The surface this nanobody covers is built mostly of helices, with a hydrophobic, aromatic patch bordered by strands and loops and by a helix rich in aspartates. It belongs to the UPF0157 protein SCO7215 from Streptomyces coelicolor.

Target sequence: MTNSSGRRRPDVTTVEIIGGPEALEIGLSDYDARWAETYLRHRRRILDALGADVDVEHIGSTSVPGLAAKPIVDIVVAVADITSEEDYLDALLAAGYELRVREPGHRLVRTPGRDVHVHVYERGAAAVHEYLLFRDHLRADADDRALYENVKRALFEQPWNDMNDYSDAKSDVILAIKSRAGAARR

Starting nanobody: QVQLVESGGALVQPGGSLRLSCAASGFTLRLASMRWYRQAPGKEREWVATIRSNGGSTAYEDSVKGRFTISRDDARNTVYLQMNSLKPEDTAVYYCAKASEYDPWGLIPDSWGQGTQVTVSS

Predicted structure:
């Protein structure tokens, strides 16, 4: 059997969402240091499943000490070739994750309890760089961290039809922060 | 297949106006959040504006607030960017993009158009 590692093929061209849209069921929580502990447990599980030739990082709001967040731990896993699903997907499923999203350049697997989301990207993908850069910015900039938290609390007080609508509204302030931070670096 | 096709880019003088269009197909525009981005020569692509699916509320990058208006016509599957009081620093390729539903922080759109050139010069 030919080793498909390193072989390039076209990626998927459409978005597949297993289970469709979901209702917003989890409230906003004050920062919880146990989120970092949860990340470390899942980092070990992922490395045990995939081996050492992947990068694993804690991303999203739970990766920023002092930032209130929905208690969903987001993890990024950077693999050599996103199109070679045989190199990572079955191993992640066997490790107890289930596939939620398949889309160009990205796979999302998660725990059955939906409290840990594992985002698979290709190493060197712009998304990986952007998430780490934004994480590091919020870790370092208390004013933008507070701005983001205040906007999230205000948005969470509104009724939402599903989690995607809330996430969309929240993204506006994230994009504004990123744009201003990028302009400052010029 | 999701397709986004921008049009309306042109050469205009400072102070002028343009309206960009983004024709969408392959998905239900009404249910999607849509964005405009721009990329000036030698710069990173930057976010300009968002229009959300939930009642069409909008957000703008600071330097375009009050000058640019994003809008949508769901019946025609089209998103617009009305650009007024144009400045030389608005010169860029403008891209229409569809927001990702499952991207943490929503930083990376899942679909992009090919872009349309806007040039503001005297």
């Amino acid at each position: 059997m030919t080793n498909s590692s390193g072989r390039r093929r076209p990626d998927v061209t459409t978005v597949e969402i297993i289970g469709g849209p979901e209702a917003l069921e989890i409230g906003l929580s004050d920062y919880d240091a146990r989120w970092a502990e949860t990340y470390l447990r899942h980092r070990r599980r992922i490395l045990d499943a995939l081996g050492a030739d992947v990068d694993v990082e804690h991303i999203g709001s739970t990766s920023v000490p002092g930032l209130a967040a929905k208690p969903i731990v987001d993890i990024v896993v950077a693999v050599a070739d996103i199109t070679s699903e045989e190199d990572y997907l079955d191993a992640l499923l066997a490790a107890g994750y289930e596939l939620r999203v398949r889309e160009p350049g990205h796979r999302l697997v998660r725990t059955p309890g939906r409290d840990v989301h594992v985002h698979v990207y290709e190493r060197g993908a712009a998304a990986v760089h952007e998430y780490l850069l934004f994480r590091d910015h919020l870790r370092a900039d208390a004013d933008d961290r507070a701005l983001y938290e205040n906007v999230k609390r205000a948005l969470f007080e509104q009724p939402w039809n599903d989690m995607n609508d809330y996430s969309d509204a929240k993204s506006d302030v994230i994009l504004a922060i990123k744009s201003r931070a990028g302009a400052a670096r010029r | 297949q999701v397709q986004l096709v921008e049009s309306g880019g042109a050469l205009v003088q400072p102070g002028g106006s343009l309206r960009l269009s983004c024709a969408a197909s392959g998905f239900t525009l009404r249910l999607a959040s849509m964005r405009w981005y721009r990329q000036a020569p030698g710069k990173e692509r930057e976010w300009v504006a968002t229009i959300r699916s939930n009642g069409g509320s909008t957000a703008y990058e600071d330097s375009v607030k009050g000058r640019f208006t994003i809008s949508r016509d769901d019946a025609r599957n089209t998103v617009y960017l009305q650009m007024n009081s144009l400045k030389p620093e608005d010169t860029a390729v403008y891209y229409c993009a569809k927001a990702s539903e499952y991207d943490p922080w929503g930083l990376i759109p899942d679909s992009w158009g090919q872009g349309t050139q806007v040039t503001v010069s005297s």

The binder's CDR3 loop lies against target Tyr131 and Phe134, while CDR1 and CDR2 face target Asp168 and Asp172. Numbering is sequential along each chain and follows no antibody scheme. All structures and outcomes here are predicted by a model, and none comes from an experiment.

Binder Ser53, in CDR2, only grazes target Asp165 and Asp168. What happens on mutating serine 53 to lysine?

The mutation is computed to be favorable, and this design becomes the baseline, the best so far, on which further mutations are made. Lys53 rests against target Asn164, while CDR3 loses contact with target Leu108 and Ser61. A longer, positive side chain probably suits this acidic neighborhood.

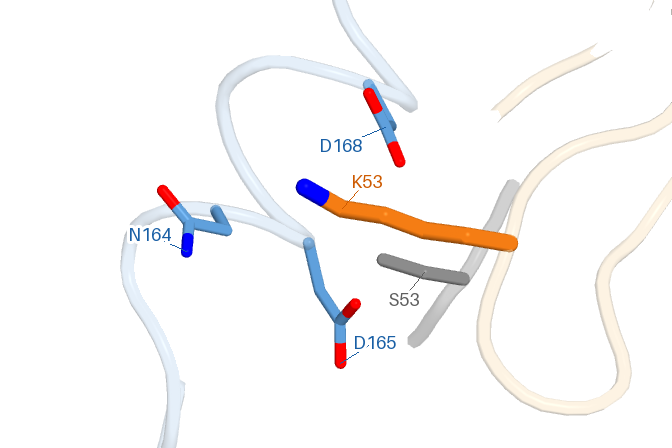
Serine 53 to lysine, with the old side chain gray, the new one orange, and target Asn164, Asp165 and Asp168 blue. Each close-up shows one of several predicted models, with close polar atoms joined by dashes; a bond that most other predictions lack is treated as absent in the text.

In CDR3, binder Ile108 lies against target Ala127 and Glu130. How does isoleucine 108 to aspartate fare?

It is predicted to be damaging, so isoleucine stays. The aspartate still meets Ala127 but no longer Glu130, plausibly because the two negative charges repel.

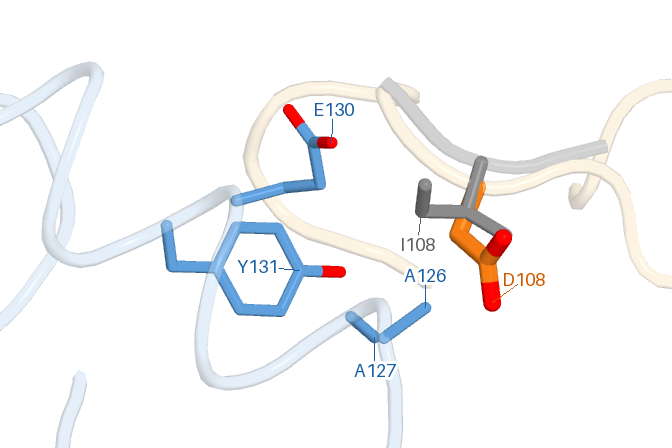
Isoleucine 108 to aspartate, beside target Ala126, Ala127, Glu130 and Tyr131.

Binder Ser33, in CDR1, forms a hydrogen bond with target Asp168. What should we expect from serine 33 to asparagine?

This design is computed to be unfavorable and is set aside. Asn33 keeps the hydrogen bond and also presses against Asp168, so the contacts do not explain the setback.

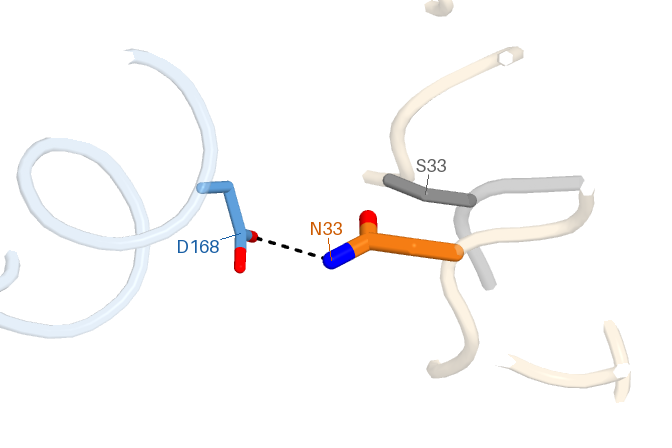
Serine 33 to asparagine, beside target Asp168.

Binder Ser57, in CDR2, brushes target Asp172, and binder Ile108 still meets target Ala127 and Glu130. What comes of pairing serine 57 to alanine with isoleucine 108 to threonine?

The pair is predicted to be advantageous, and both mutations enter the baseline. Ala57 has no lasting contact with the target, and Thr108 only skims target Ala126, Ala127 and Glu130. A smaller polar residue may sit more comfortably near the glutamate, but neither mutation can take the credit alone.

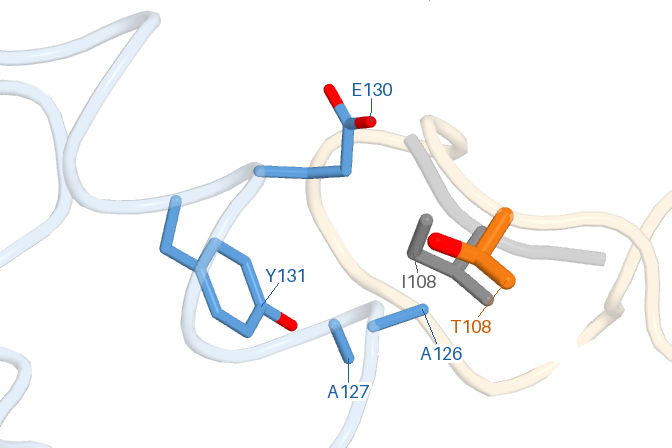
Isoleucine 108 to threonine, near target Ala126, Ala127, Glu130 and Tyr131.

Within CDR3, Gly106 lightly touches target Ser171 and Leu175, and Leu107 nestles among target Glu130, Tyr131, Phe134 and Ile174. What if we combine glycine 106 to aspartate with leucine 107 to isoleucine?

The result is computed to be strongly unfavorable, and the baseline stands. The binder can no longer be placed on the target with confidence. Losing glycine's flexibility, adding a charge or branching near the backbone could each disturb the loop, and this design cannot separate them.

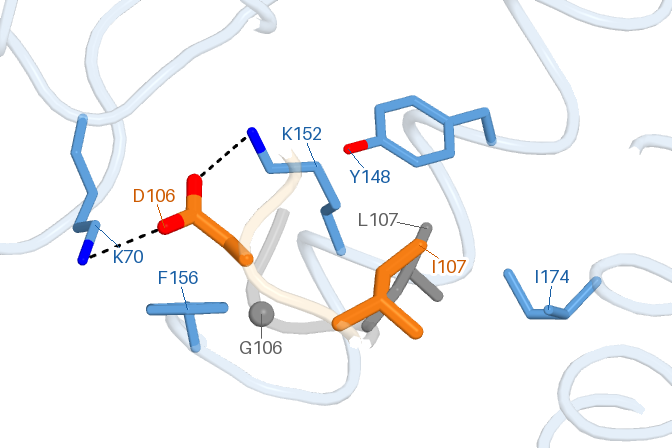
Glycine 106 to aspartate and leucine 107 to isoleucine, with the baseline overlaid on the new pose, near target Lys70, Tyr148, Lys152, Phe156 and Ile174.

Binder Leu107 has target Glu130 as a neighbor, along with Tyr131, Phe134 and Ile174. How does this site respond to leucine 107 to lysine?

The mutation is predicted to be damaging, though with some doubt, and leucine is kept. The binder shifts, leaving Lys107 with only a glancing contact to target Glu103, and binder Asp103 loses its hydrogen bond to target Tyr131. The largely hydrophobic site probably accommodates a charge poorly.

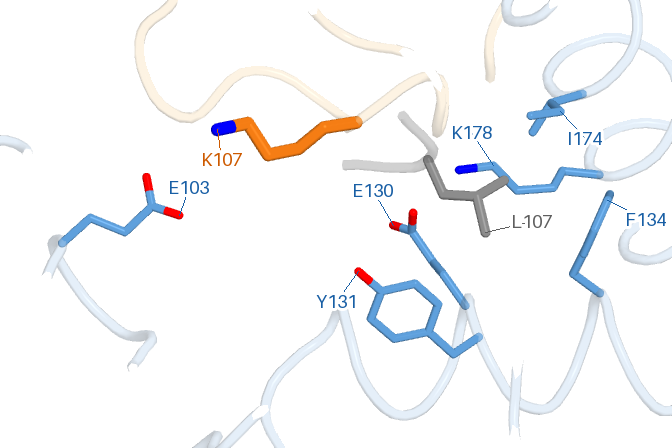
Leucine 107 to lysine, with target Glu103, Glu130, Tyr131, Phe134 and Ile174.

Binder Trp105, in CDR3, contacts target Gly60, Tyr131, Phe134, Arg135 and Ile174, and hydrogen-bonds to target Tyr148. What does tryptophan 105 to methionine do?

It is predicted to be tolerated, with essentially no change, and the baseline keeps tryptophan. Met105 retains only Tyr131 and Phe134, while new hydrogen bonds join binder Gln1 to target Thr13 and binder Ser100 to target Glu103. Covering the two aromatic rings may be enough, or the gains elsewhere may compensate.

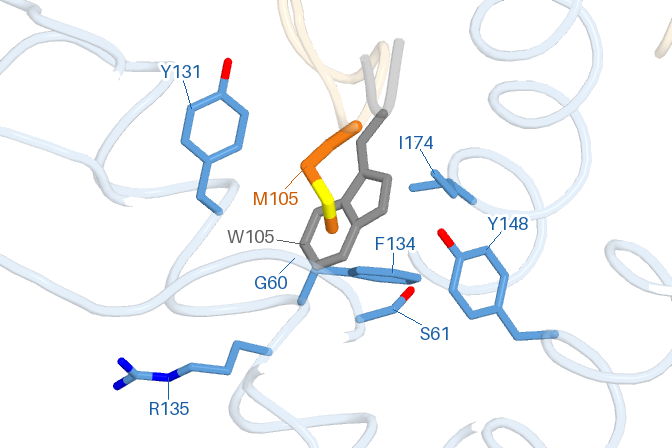
Tryptophan 105 to methionine, among target Gly60, Tyr131, Phe134, Arg135, Tyr148 and Ile174.

In CDR2, binder Arg52 lies along target Asp168 and Ala169 and forms a salt bridge with target Asp172. Where does arginine 52 to tyrosine lead?

The design is predicted to be severely damaging and is dropped. No reliable binding arrangement emerges. Tyrosine cannot replace the salt bridge, which suggests that arginine helps anchor the binder on the acidic helix.

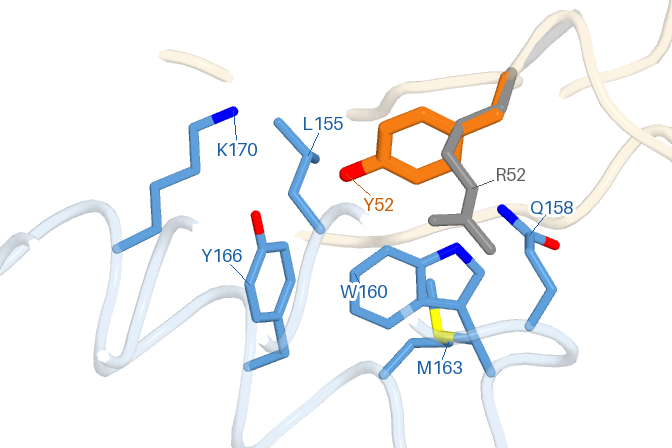
Arginine 52 to tyrosine, with the baseline overlaid on the new pose, near target Leu155, Gln158, Trp160, Met163, Tyr166 and Lys170.

Binder Ser33 hydrogen-bonds to target Asp168, while binder Thr108 skims target Ala126, Ala127 and Glu130. What about serine 33 to asparagine together with threonine 108 to leucine?

The combination is computed to be unfavorable, and neither mutation is kept. Asn33 preserves the hydrogen bond, Leu108 settles against all three neighbors, and binder Lys53 switches a salt bridge from target Asp165 to Asp168. Since Asn33 is unfavorable by itself in an earlier design, leucine's share is uncertain.

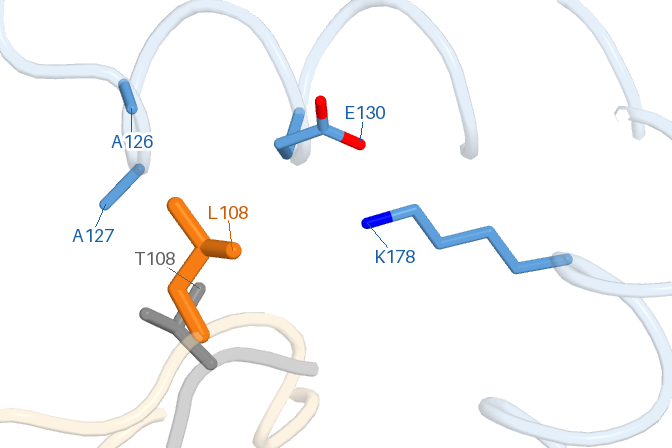
Threonine 108 to leucine, beside target Ala126, Ala127, Glu130 and Lys178.

Return to binder Gly106, just within reach of target Ser171 and Leu175. What follows from glycine 106 to serine?

This is computed to be unfavorable, although the call is uncertain, and glycine remains. The binder moves, with Ser106 touching target Ala127 and making a backbone hydrogen bond to target Lys178. Binder Arg52 trades its salt bridge with target Asp172 for one with Asp168. Even a small side chain here may alter how the loop sits.

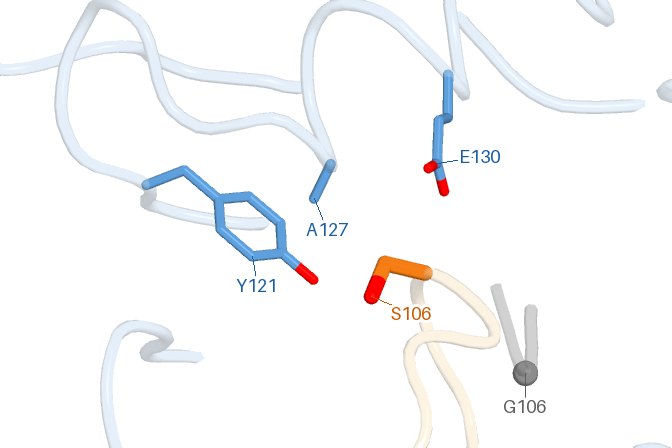
Glycine 106 to serine, with the baseline overlaid on the new pose, near target Tyr121, Ala127 and Glu130.

In CDR2, Asn54 hydrogen-bonds to target Asp165, and Ala59 sits against target Asp172. How do asparagine 54 to histidine and alanine 59 to lysine fare together?

They are predicted to be highly damaging, so the baseline is unchanged. The binder's placement becomes too uncertain to read contacts from. Histidine may break the hydrogen bond, or lysine may be too large despite its complementary charge.

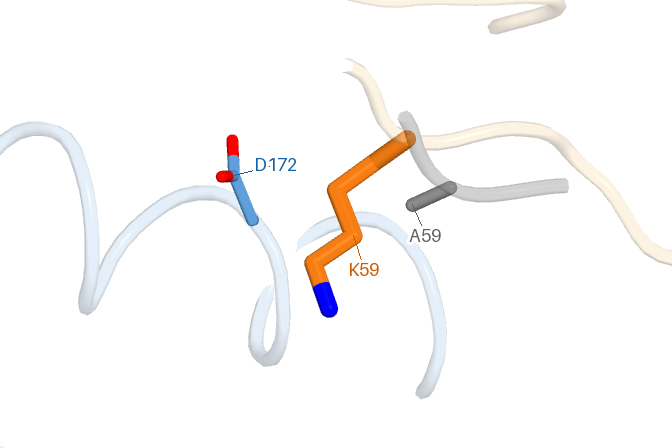
Alanine 59 to lysine, beside target Asp172.

Binder Tyr102, in CDR3, leans on target Val15 and Ile17. What is the effect of tyrosine 102 to histidine?

The mutation is predicted to be slightly advantageous and joins the baseline. His102 contacts target Ile17, Val101 and Glu103 and hydrogen-bonds to that glutamate, while binder Pro104 gains contact with target Asp74. The smaller polar ring seems to suit this mix of hydrophobic and acidic neighbors.

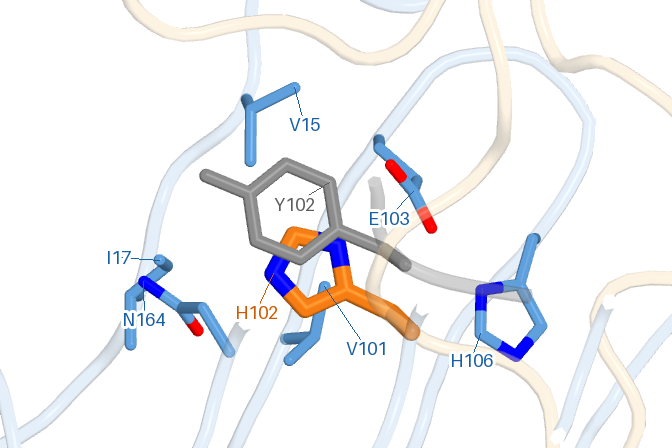
Tyrosine 102 to histidine, among target Val15, Ile17, Val101 and Glu103.

Consider again binder Ser33 and its hydrogen bond to target Asp168. What does serine 33 to lysine bring?

The design is computed to be strongly unfavorable, and serine stays. Yet Lys33 forms salt bridges with target Asp168 and Asp172 and hydrogen-bonds to the backbone of Asp168. These contacts do not account for the outcome. Because asparagine also does poorly here, limited room is a possible cause.

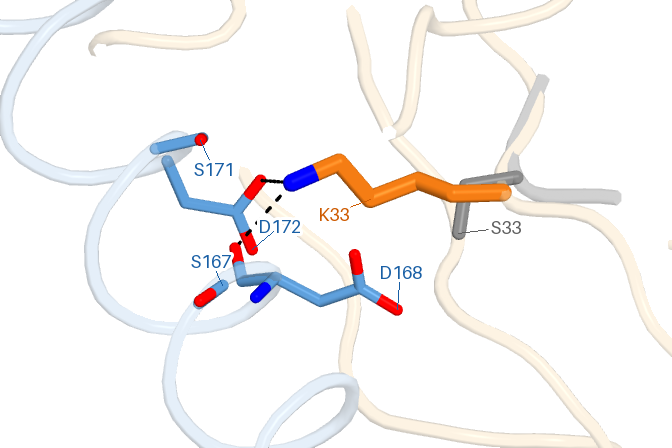
Serine 33 to lysine, near target Ser167, Asp168, Ser171 and Asp172.

In the current baseline, binder Thr108 rests on target Ala127. How does threonine 108 to phenylalanine compare?

It is predicted to be damaging, and threonine is retained. The ring reaches target Ala126 as well as Ala127, but binder Pro104 loses target Asp74, and binder Glu44 comes near the like charge of target Glu130. The added bulk may nudge the binder out of its better fit.

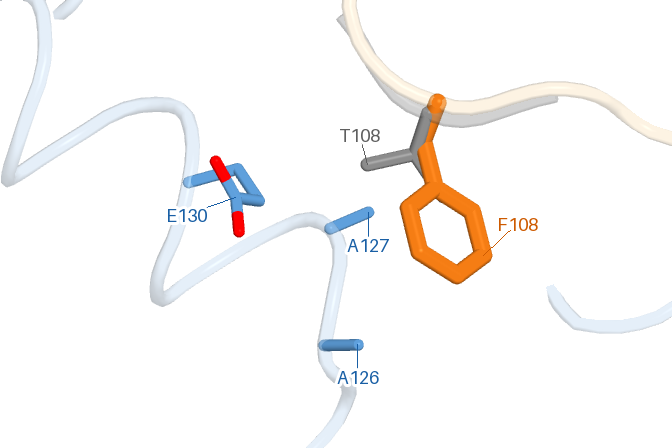
Threonine 108 to phenylalanine, beside target Ala126, Ala127 and Glu130.

The best design overall carries serine 53 to lysine, serine 57 to alanine, tyrosine 102 to histidine and isoleucine 108 to threonine. It is computed to be far more favorable than the start, with moderate confidence in its predicted interface.

Final nanobody: QVQLVESGGALVQPGGSLRLSCAASGFTLRLASMRWYRQAPGKEREWVATIRKNGGATAYEDSVKGRFTISRDDARNTVYLQMNSLKPEDTAVYYCAKASEHDPWGLTPDSWGQGTQVTVSS

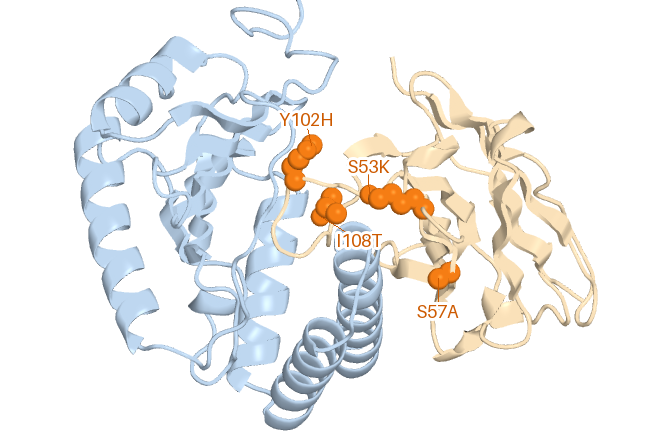
The final complex, with the target pale blue, the binder pale orange, and side chains that differ from the start as orange spheres.

What, then, does this target want from a binder? On its hydrophobic patch around Tyr131, Phe134 and Ile174, the predictions favor a CDR3 presenting Pro104, Leu107 and a large hydrophobic residue at 105, where methionine does about as well as tryptophan. They favor keeping binder Gly106 and probably avoiding lysine at 107. At the margins, they slightly prefer histidine at binder position 102 and lean toward a small, neutral residue at 108 over an acidic or aromatic one.

Along the target's acidic helix, the predictions favor positive charge at particular binder positions: Arg52, paired with target Asp172, and Lys53 beside it. They favor keeping binder Ser33 small and hydrogen-bonded, and disfavor placing histidine at 54 together with lysine at 59. Extra contacts, even salt bridges, do not by themselves make a design more favorable in these predictions.